# Reading the interface of a minibinder against an NAD(P)-binding protein

The binder covers a mixed surface: a helical patch of aromatic and aliphatic side chains, a loop carrying tyrosine, glutamine and arginine, and parts of neighbouring strands and helices. This surface belongs to an NAD(P)-binding domain-containing protein from the Terrabacteria group. All structures here are computed models, and the binding outcomes are predictions drawn from them, not measurements.

Target sequence: MDVVVFGAAGPTGRLICRDALVAGHRVRAVSRRSDPLGLPGSAQLVQVRADAVSGAGVAAAIDGADAVLSVLGSAYQRGEVTVYSAGVRAMVEAMRAGAGGRRLVVVSSGLTYPPPPTNWFADHLLFPFLRGVLGRTLYADMRRMEEYLRACDDIEWTIMRPGRLFDRDEASEYRLDPDHPTQGYTSRVDLAAAMLAELGPAAHVHSAVAPTTNR

Starting minibinder, 69 residues: PSAESIRLFEELIVIFDEVLDRGGGPNAADWKRINKKFAQIKAAVRKHGDSLVIVDVAQFLIEVLTFRV

Co-folded model of the target and the binder:
Amino acid sequence: MDVVVFGAAGPTGRLICRDALVAGHRVRAVSRRSDPLGLPGSAQLVQVRADAVSGAGVAAAIDGADAVLSVLGSAYQRGEVTVYSAGVRAMVEAMRAGAGGRRLVVVSSGLTYPPPPTNWFADHLLFPFLRGVLGRTLYADMRRMEEYLRACDDIEWTIMRPGRLFDRDEASEYRLDPDHPTQGYTSRVDLAAAMLAELGPAAHVHSAVAPTTNR
Amino acid sequence: PSAESIRLFEELIVIFDEVLDRGGGPNAADWKRINKKFAQIKAAVRKHGDSLVIVDVAQFLIEVLTFRV
Repeated sequence: MDVVVFGAAGPTGRLICRDALVAGHRVRAVSRRSDPLGLPGSAQLVQVRADAVSGAGVAAAIDGADAVLSVLGSAYQRGEVTVYSAGVRAMVEAMRAGAGGRRLVVVSSGLTYPPPPTNWFADHLLFPFLRGVLGRTLYADMRRMEEYLRACDDIEWTIMRPGRLFDRDEASEYRLDPDHPTQGYTSRVDLAAAMLAELGPAAHVHSAVAPTTNR
Repeated sequence: PSAESIRLFEELIVIFDEVLDRGGGPNAADWKRINKKFAQIKAAVRKHGDSLVIVDVAQFLIEVLTFRV
């Protein structure tokens, strides 16, 4: 497939690009700058410059592609975060205008909405602090993104809601929990694998799913 | 926890607040300050025999502040 990866220079983006090339896809690796991906050169890999927030270059990056995988993200910050909502709007508008497919997989969080009860410390201290203080503006923008997508019936979207991200070398036999992660941990390798698997026959169109790393 | 460990943790929170105000996550100077303060917290916890919970919370907040997908 022709696959567009937004956030390709980030930790998960590089893993998606690597794994998509191994699977035989043609990859359009999108970033704001032409930063190196740290990947071997390939005739199936093209780097594309676009800014998802401004929309500059997004239509050209997406035109004719079969699917878009977005791992755009922001750091926590006090000021307004717009990368999630503005980015997804630009991607959807580009898919609607173009000749390609309308398959879209994006990354949200297990904390975008209040999580189900876990334990006393998490429920009463950690998660309220993350959602209400450190990540207030970030999770608000993720909510705007999800609300926007839920109104897009013409887009085959899937929302990934990972738990706490960490790095490991190999994919696990991760599971996909409906709506919220049950264990709270997701490796970046498993997130990349879960997003690519959404291009296959077991797709979760118009759904939020939570990849959960096994052990 | 000891008064020294609490004070150092509060100083780490001040650094976090400055990074949040600036936006874009920690820069190289921020990282130097964070690493120094975290080392001071670990040393104070060991010195006073405080619970490791304060170190674990500080470590987790550092990972959250530096989070990237």

Each variant is made from, and compared with, the best design so far, called the parent sequence. Residues belong to the binder unless identified as the target's.

## 1. V69→Y

Does the V69→Y variant bind the target less or more avidly than the parent sequence?

Result: Less avidly, by prediction. The terminal V69 hydrogen-bonds through its backbone to target T12 and rests against target V71. Tyrosine may be too large here, but the variant cannot be placed reliably, so its contacts are unknown.

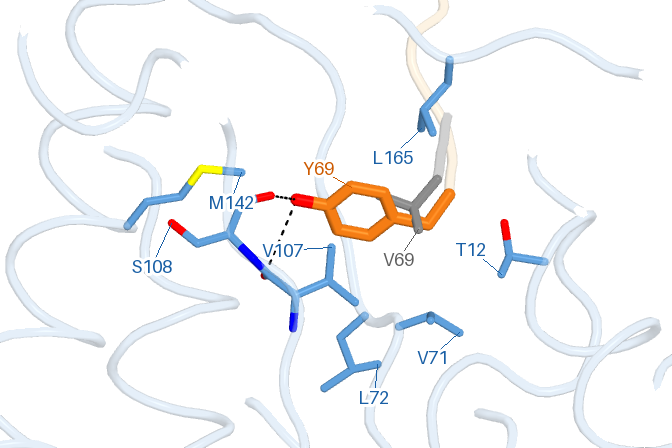
V69→Y near target T12, V71 and V107, with the old side chain gray, the new one orange and target residues blue. Throughout, dashed lines are the polar contacts of just the one model drawn; the discussion ignores those that don't recur across predictions.

## 2. V57→S/E63→R

How does V57→S/E63→R affect recognition of the target?

Result: Predicted recognition improves, and both edits are carried forward. In helix 3, S57 meets target F121 and L126, where valine only grazed F121. R63 gives up glutamate's salt bridge to target R164. Although L20 and F60 lose some contacts, P1 and I6 now reach target W120, and F9 reaches target F121. Covering this aromatic patch may outweigh the losses, but neither edit can be credited alone.

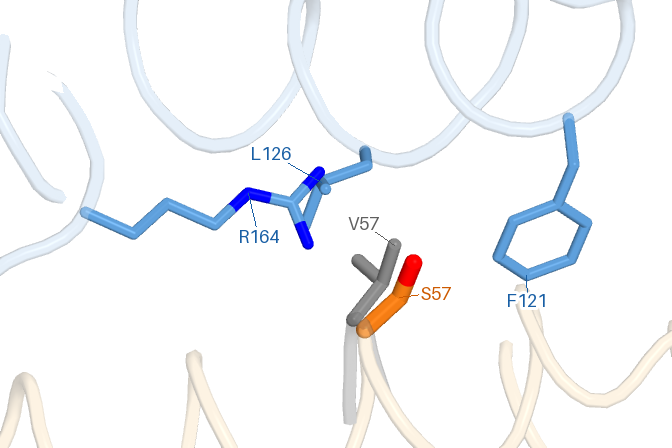
V57→S near target F121, L126 and R164, with the old binder laid onto the new pose.

## 3. F60→I

Does F60→I make this a weaker binder?

Result: Not weaker, just about equivalent in the prediction, so F60 stays. Isoleucine in helix 3 keeps the contact with target R164 but loses target L130. V64 gains target L134, which may compensate.

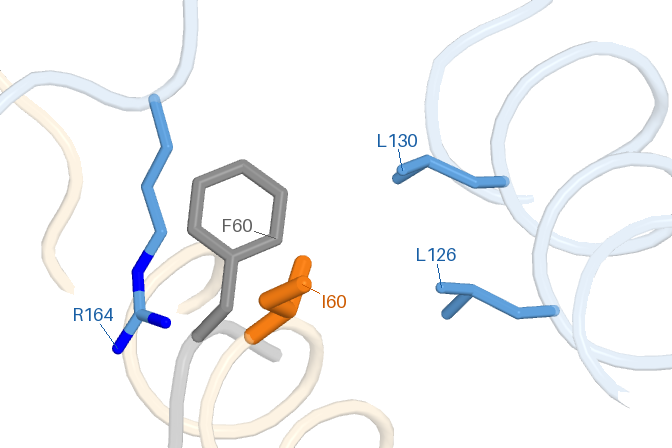
F60→I beside target L126, L130 and R164.

## 4. F16→W

Is binding less or more avid with F16→W?

Result: Less avid, as modelled. F16, in helix 1, lies against target F129 and L134. Tryptophan retains only the former, and L20 loses target V133, suggesting that the larger ring disturbs nearby packing.

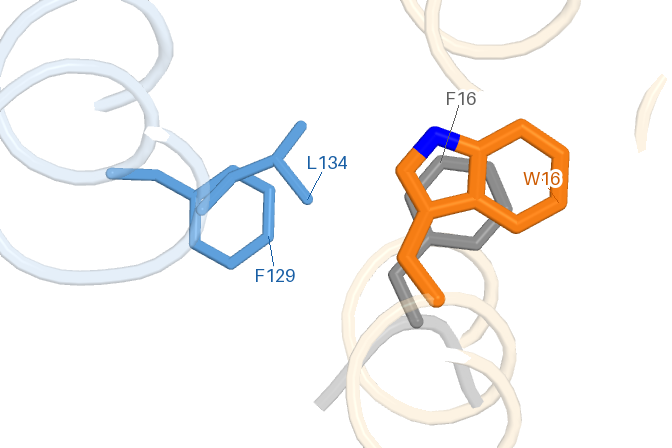
F16→W beside target F129 and L134.

## 5. F67→L/V69→L

What does F67→L/V69→L do to recognition?

Result: Predicted recognition suffers. In the tail loop, F67 sits against target Y76 and L165, whereas leucine only brushes target L165 and R188. L69 keeps valine's contacts and adds target V107. The lost ring is the likelier cause, though the edits are not separated.

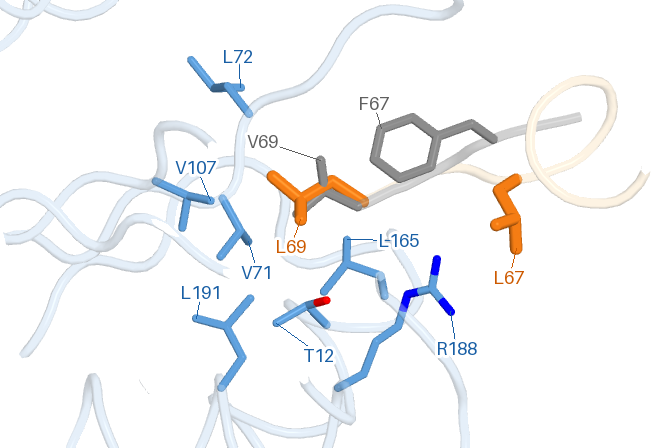
F67→L/V69→L among target T12, V71, V107, L165 and R188.

## 6. F16→S/R68→P

Is the binder weaker with F16→S/R68→P?

Result: Yes, it is predicted to be far weaker. S16 loses target L134. In the tail, P68 meets target S74 and A75, giving up arginine's contact with target P11 and its backbone hydrogen bond to target R188. L20 and L61 also lose hydrophobic contacts. Serine's polarity, proline's rigid backbone or both could be responsible.

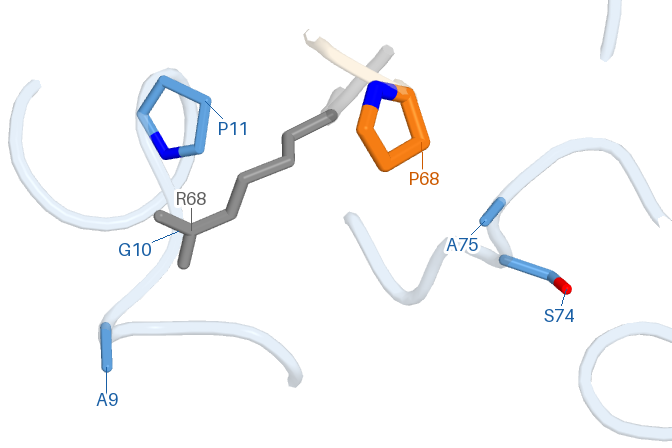
R68→P near target P11, S74 and A75.

## 7. V53→N

Does the V53→N variant bind less or more avidly?

Result: It is expected to bind less avidly. V53, in helix 3, touches the ring of target F121, while asparagine meets target N119 instead. F16 also loses target L134. Reduced hydrophobic contact is a plausible cause.

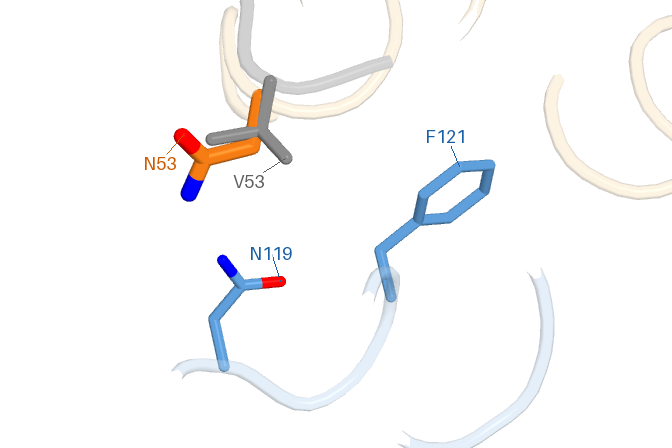
V53→N beside target N119 and F121.

## 8. D17→E/V64→W

How does recognition respond to D17→E/V64→W?

Result: It suffers greatly in the prediction. In helix 1, E17 abandons aspartate's salt bridge and hydrogen bond with target R78 and lies against target F129 and V133. In helix 3, W64 adds a hydrogen bond to target Y76 and reaches target L130 and R164. However, V69 loses its backbone pairing with target T12, and R63 approaches the like charge of target R164. The disruptions apparently outweigh the added contacts, and either edit could cause them.

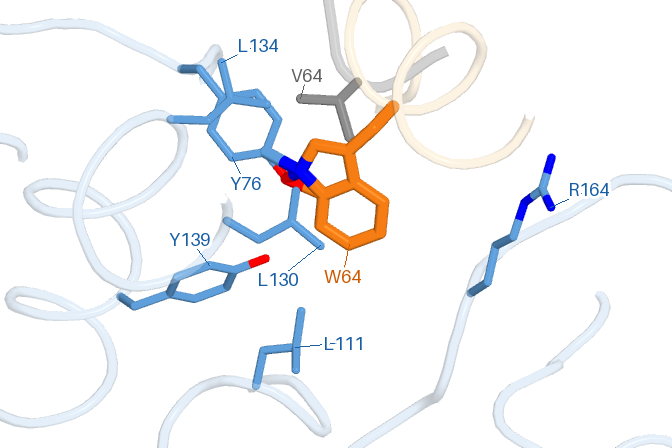
V64→W among target Y76, L130, L134 and R164.

## 9. D56→I/S57→L

Does D56→I/S57→L weaken binding?

Result: Yes, computed binding is weaker. D56 only skims target R164 and Y185, while S57 sits against target F121 and L126. Neither replacement holds a steady contact. The binder shifts, gaining contacts with target Y76, Q77 and R78, while P1, I6 and F9 leave the aromatic patch. Greasier side chains do not guarantee better packing.

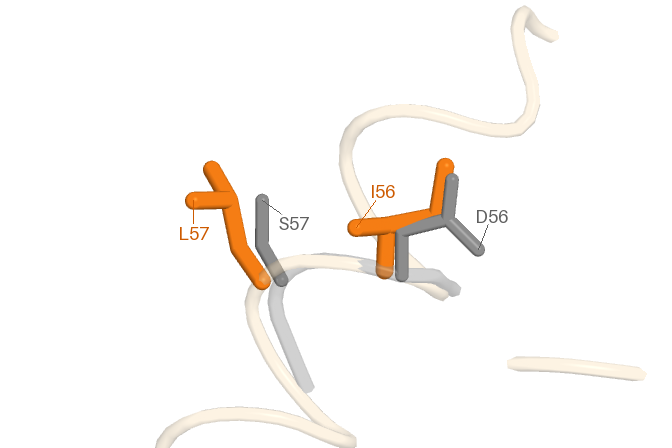
D56→I/S57→L, with the old binder laid onto the new pose and no target residue close enough to draw.

## 10. F16→R

Does F16→R make binding less or more avid?

Result: Far less avid, by prediction. No trustworthy pose emerges, so contacts cannot explain the outcome. A charge beside the nonpolar target residues F129 and L134 would probably be costly to bury.

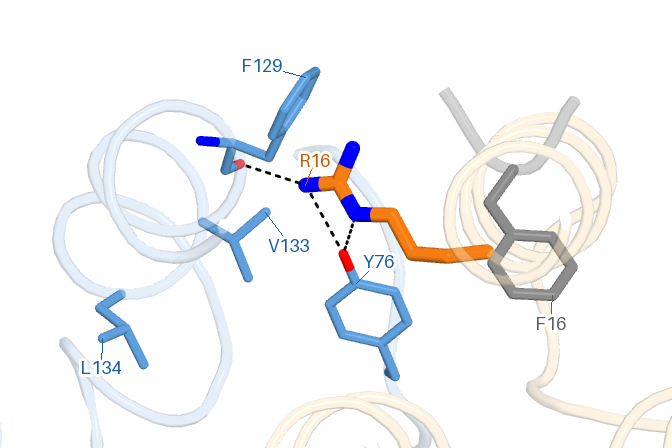
F16→R near target Y76, F129, V133 and L134.

## 11. V69→T

What is the effect of V69→T on recognition?

Result: Modelled recognition suffers. Threonine leaves target T12 and V71 to hydrogen-bond with the backbone of target S74, and F67 loses target Y76. Since threonine is about the size of valine, its polarity is the likely problem.

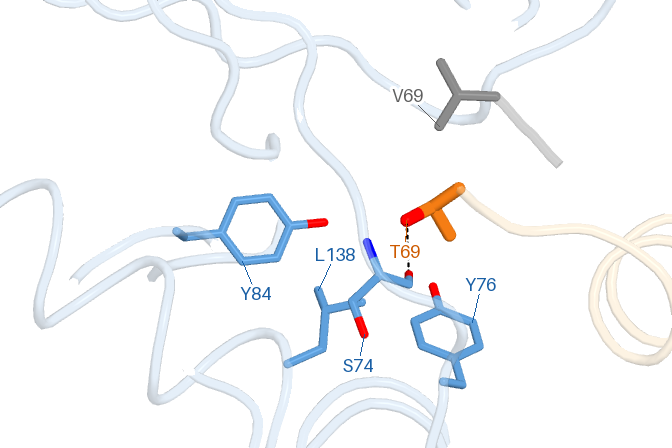
V69→T near target S74 and Y76, with the old binder laid onto the new pose.

## 12. I13→R/V53→N

Is I13→R/V53→N a weaker binder than the parent sequence?

Result: It is predicted to be roughly equivalent, and neither edit is kept. R13, in helix 1, touches target F129 as isoleucine does, N53 again trades target F121 for N119, and I6 gains target L125. Because V53→N alone is unfavorable, arginine appears to offset its cost.

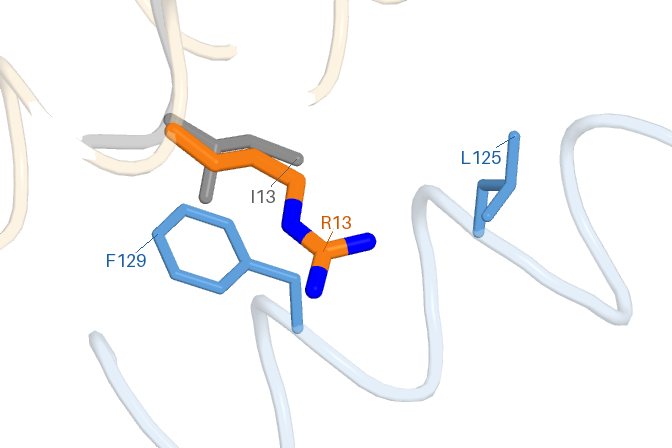
I13→R beside target L125 and F129.

## 13. E10→K/V69→L

Does the E10→K/V69→L variant bind less or more avidly?

Result: More avidly, as computed, and it becomes the parent sequence. L69 keeps valine's contacts, reaches target G73 and V107, and adds a backbone hydrogen bond to target R188. Position 10, in helix 1, only grazes target L125 before and after. The contacts point to a better fit for leucine, but the charge reversal may also contribute.

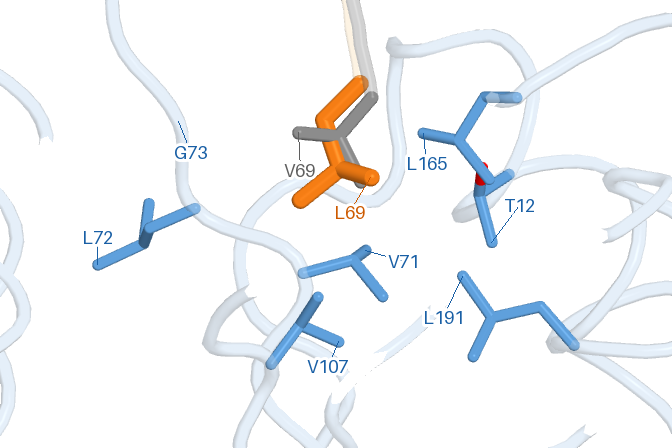
V69→L among target T12, V71, G73 and V107.

## 14. L20→Y/L69→N

How does L20→Y/L69→N change recognition?

Result: Predicted recognition suffers severely. Y20, in helix 1, keeps leucine's contacts and hydrogen-bonds to the backbone of target Q77, R78 and L134. However, N69 loses the hold on target T12, V71 and V107, and D17 loses its salt bridge to target R78. The released tail echoes variant 11, although tyrosine may share the blame.

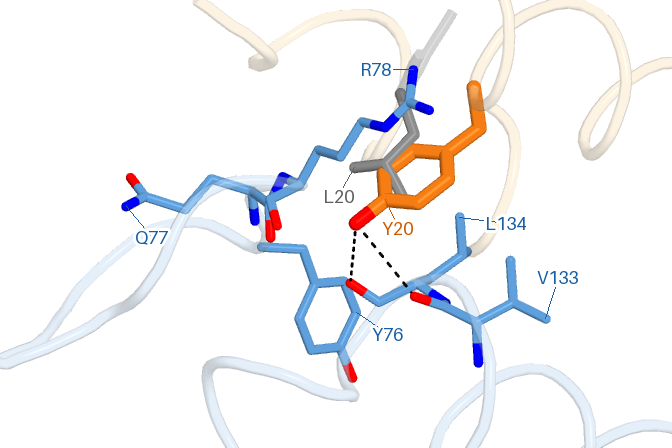
L20→Y near target Q77, R78, V133 and L134.

## 15. I13→R

Does I13→R by itself make the binder weaker?

Result: Not weaker; far stronger, in fact, by prediction, and the edit is kept. R13 preserves the contact with target F129 and hydrogen-bonds to the backbone of target L125, while F9 gains target L126. Arginine seems to suit this site because its long stem can lie along a ring while its tip donates a hydrogen bond.

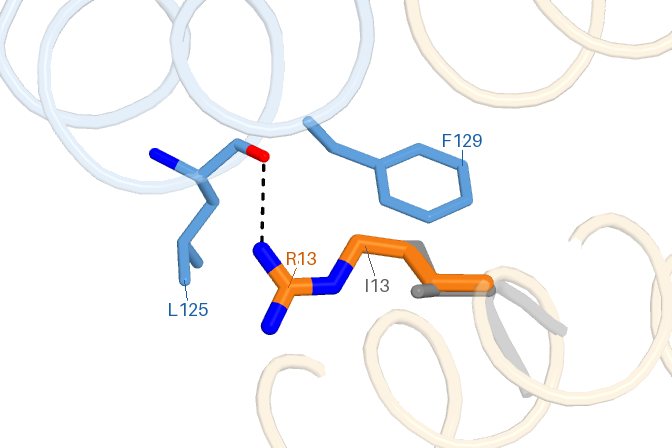
I13→R next to target L125 and F129.

## 16. I6→V/V53→I

Is the target bound less or more avidly with I6→V/V53→I?

Result: About equally avidly in the model, so the parent sequence stands. The shorter V6, in helix 1, keeps target L125 but loses target W120. The longer I53 keeps target F121 and adds target N119. Loss and gain may cancel.

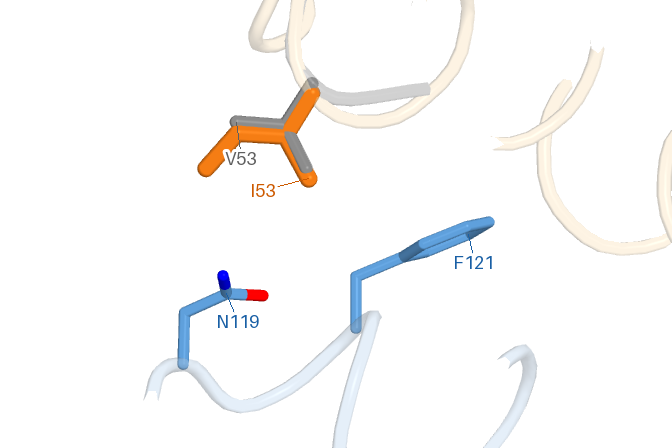
V53→I beside target N119 and F121.

## 17. F16→A/L20→V

What happens to recognition with F16→A/L20→V?

Result: Predicted recognition improves, and both edits are kept. A16 only brushes target F129 and L134. V20 keeps target Q77 and L134, and exchanges target R78 and V133 for Y76. P1 gains target F121, while V53 and L61 lose some packing. These contacts do not readily explain the gain. Smaller nonpolar side chains may let helix 1 settle better, but neither edit is tested alone.

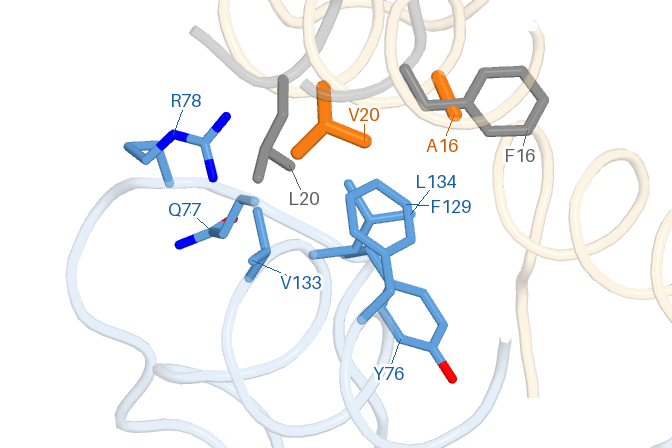
F16→A/L20→V among target Y76, Q77, F129 and L134.

## What this target wants from a binder

Variant 17 is the best design overall, predicted to bind far better than the start. It carries E10→K/I13→R/F16→A/L20→V/V57→S/E63→R/V69→L.

Final sequence: PSAESIRLFKELRVIADEVVDRGGGPNAADWKRINKKFAQIKAAVRKHGDSLVIVDSAQFLIRVLTFRL

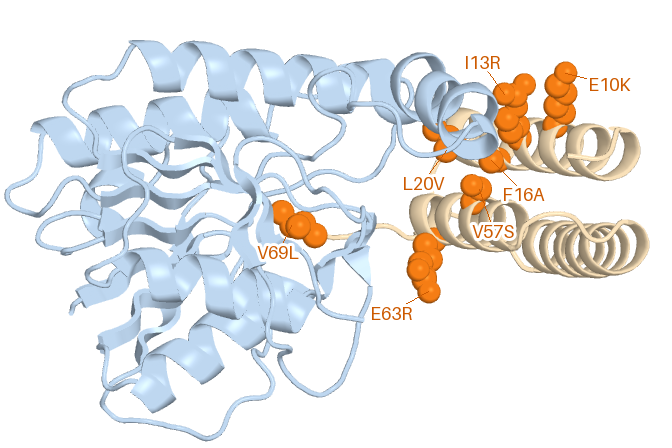
The final complex, with the target pale blue, the binder pale orange and side chains that differ from the start as orange spheres.

At the tail, the predictions favor a medium-sized aliphatic residue at 69, with its backbone bonded to target T12 and its side chain against target V71 and V107. The best design also retains aromatic F67 against target Y76 and L165, and the backbone bond from R68 to target R188.

Over the target's hydrophobic helical patch, they favor nonpolar cover from P1, I6, F9, I54, F60, L61 and V64, with a small serine at 57 and valine or isoleucine at 53. Arginine at 13, reaching the backbone of target L125, is the clearest individual gain. Toward the target loop, they favor small nonpolar residues at 16 and 20 as a pair, with acidic D17 and D21 facing target R78.

The predictions disfavor tyrosine or small polar residues at 69, tryptophan or arginine at 16, and asparagine at 53. Leucine at 57 or 67, tryptophan at 64 and proline at 68 also deserve caution, though each is seen only alongside another edit.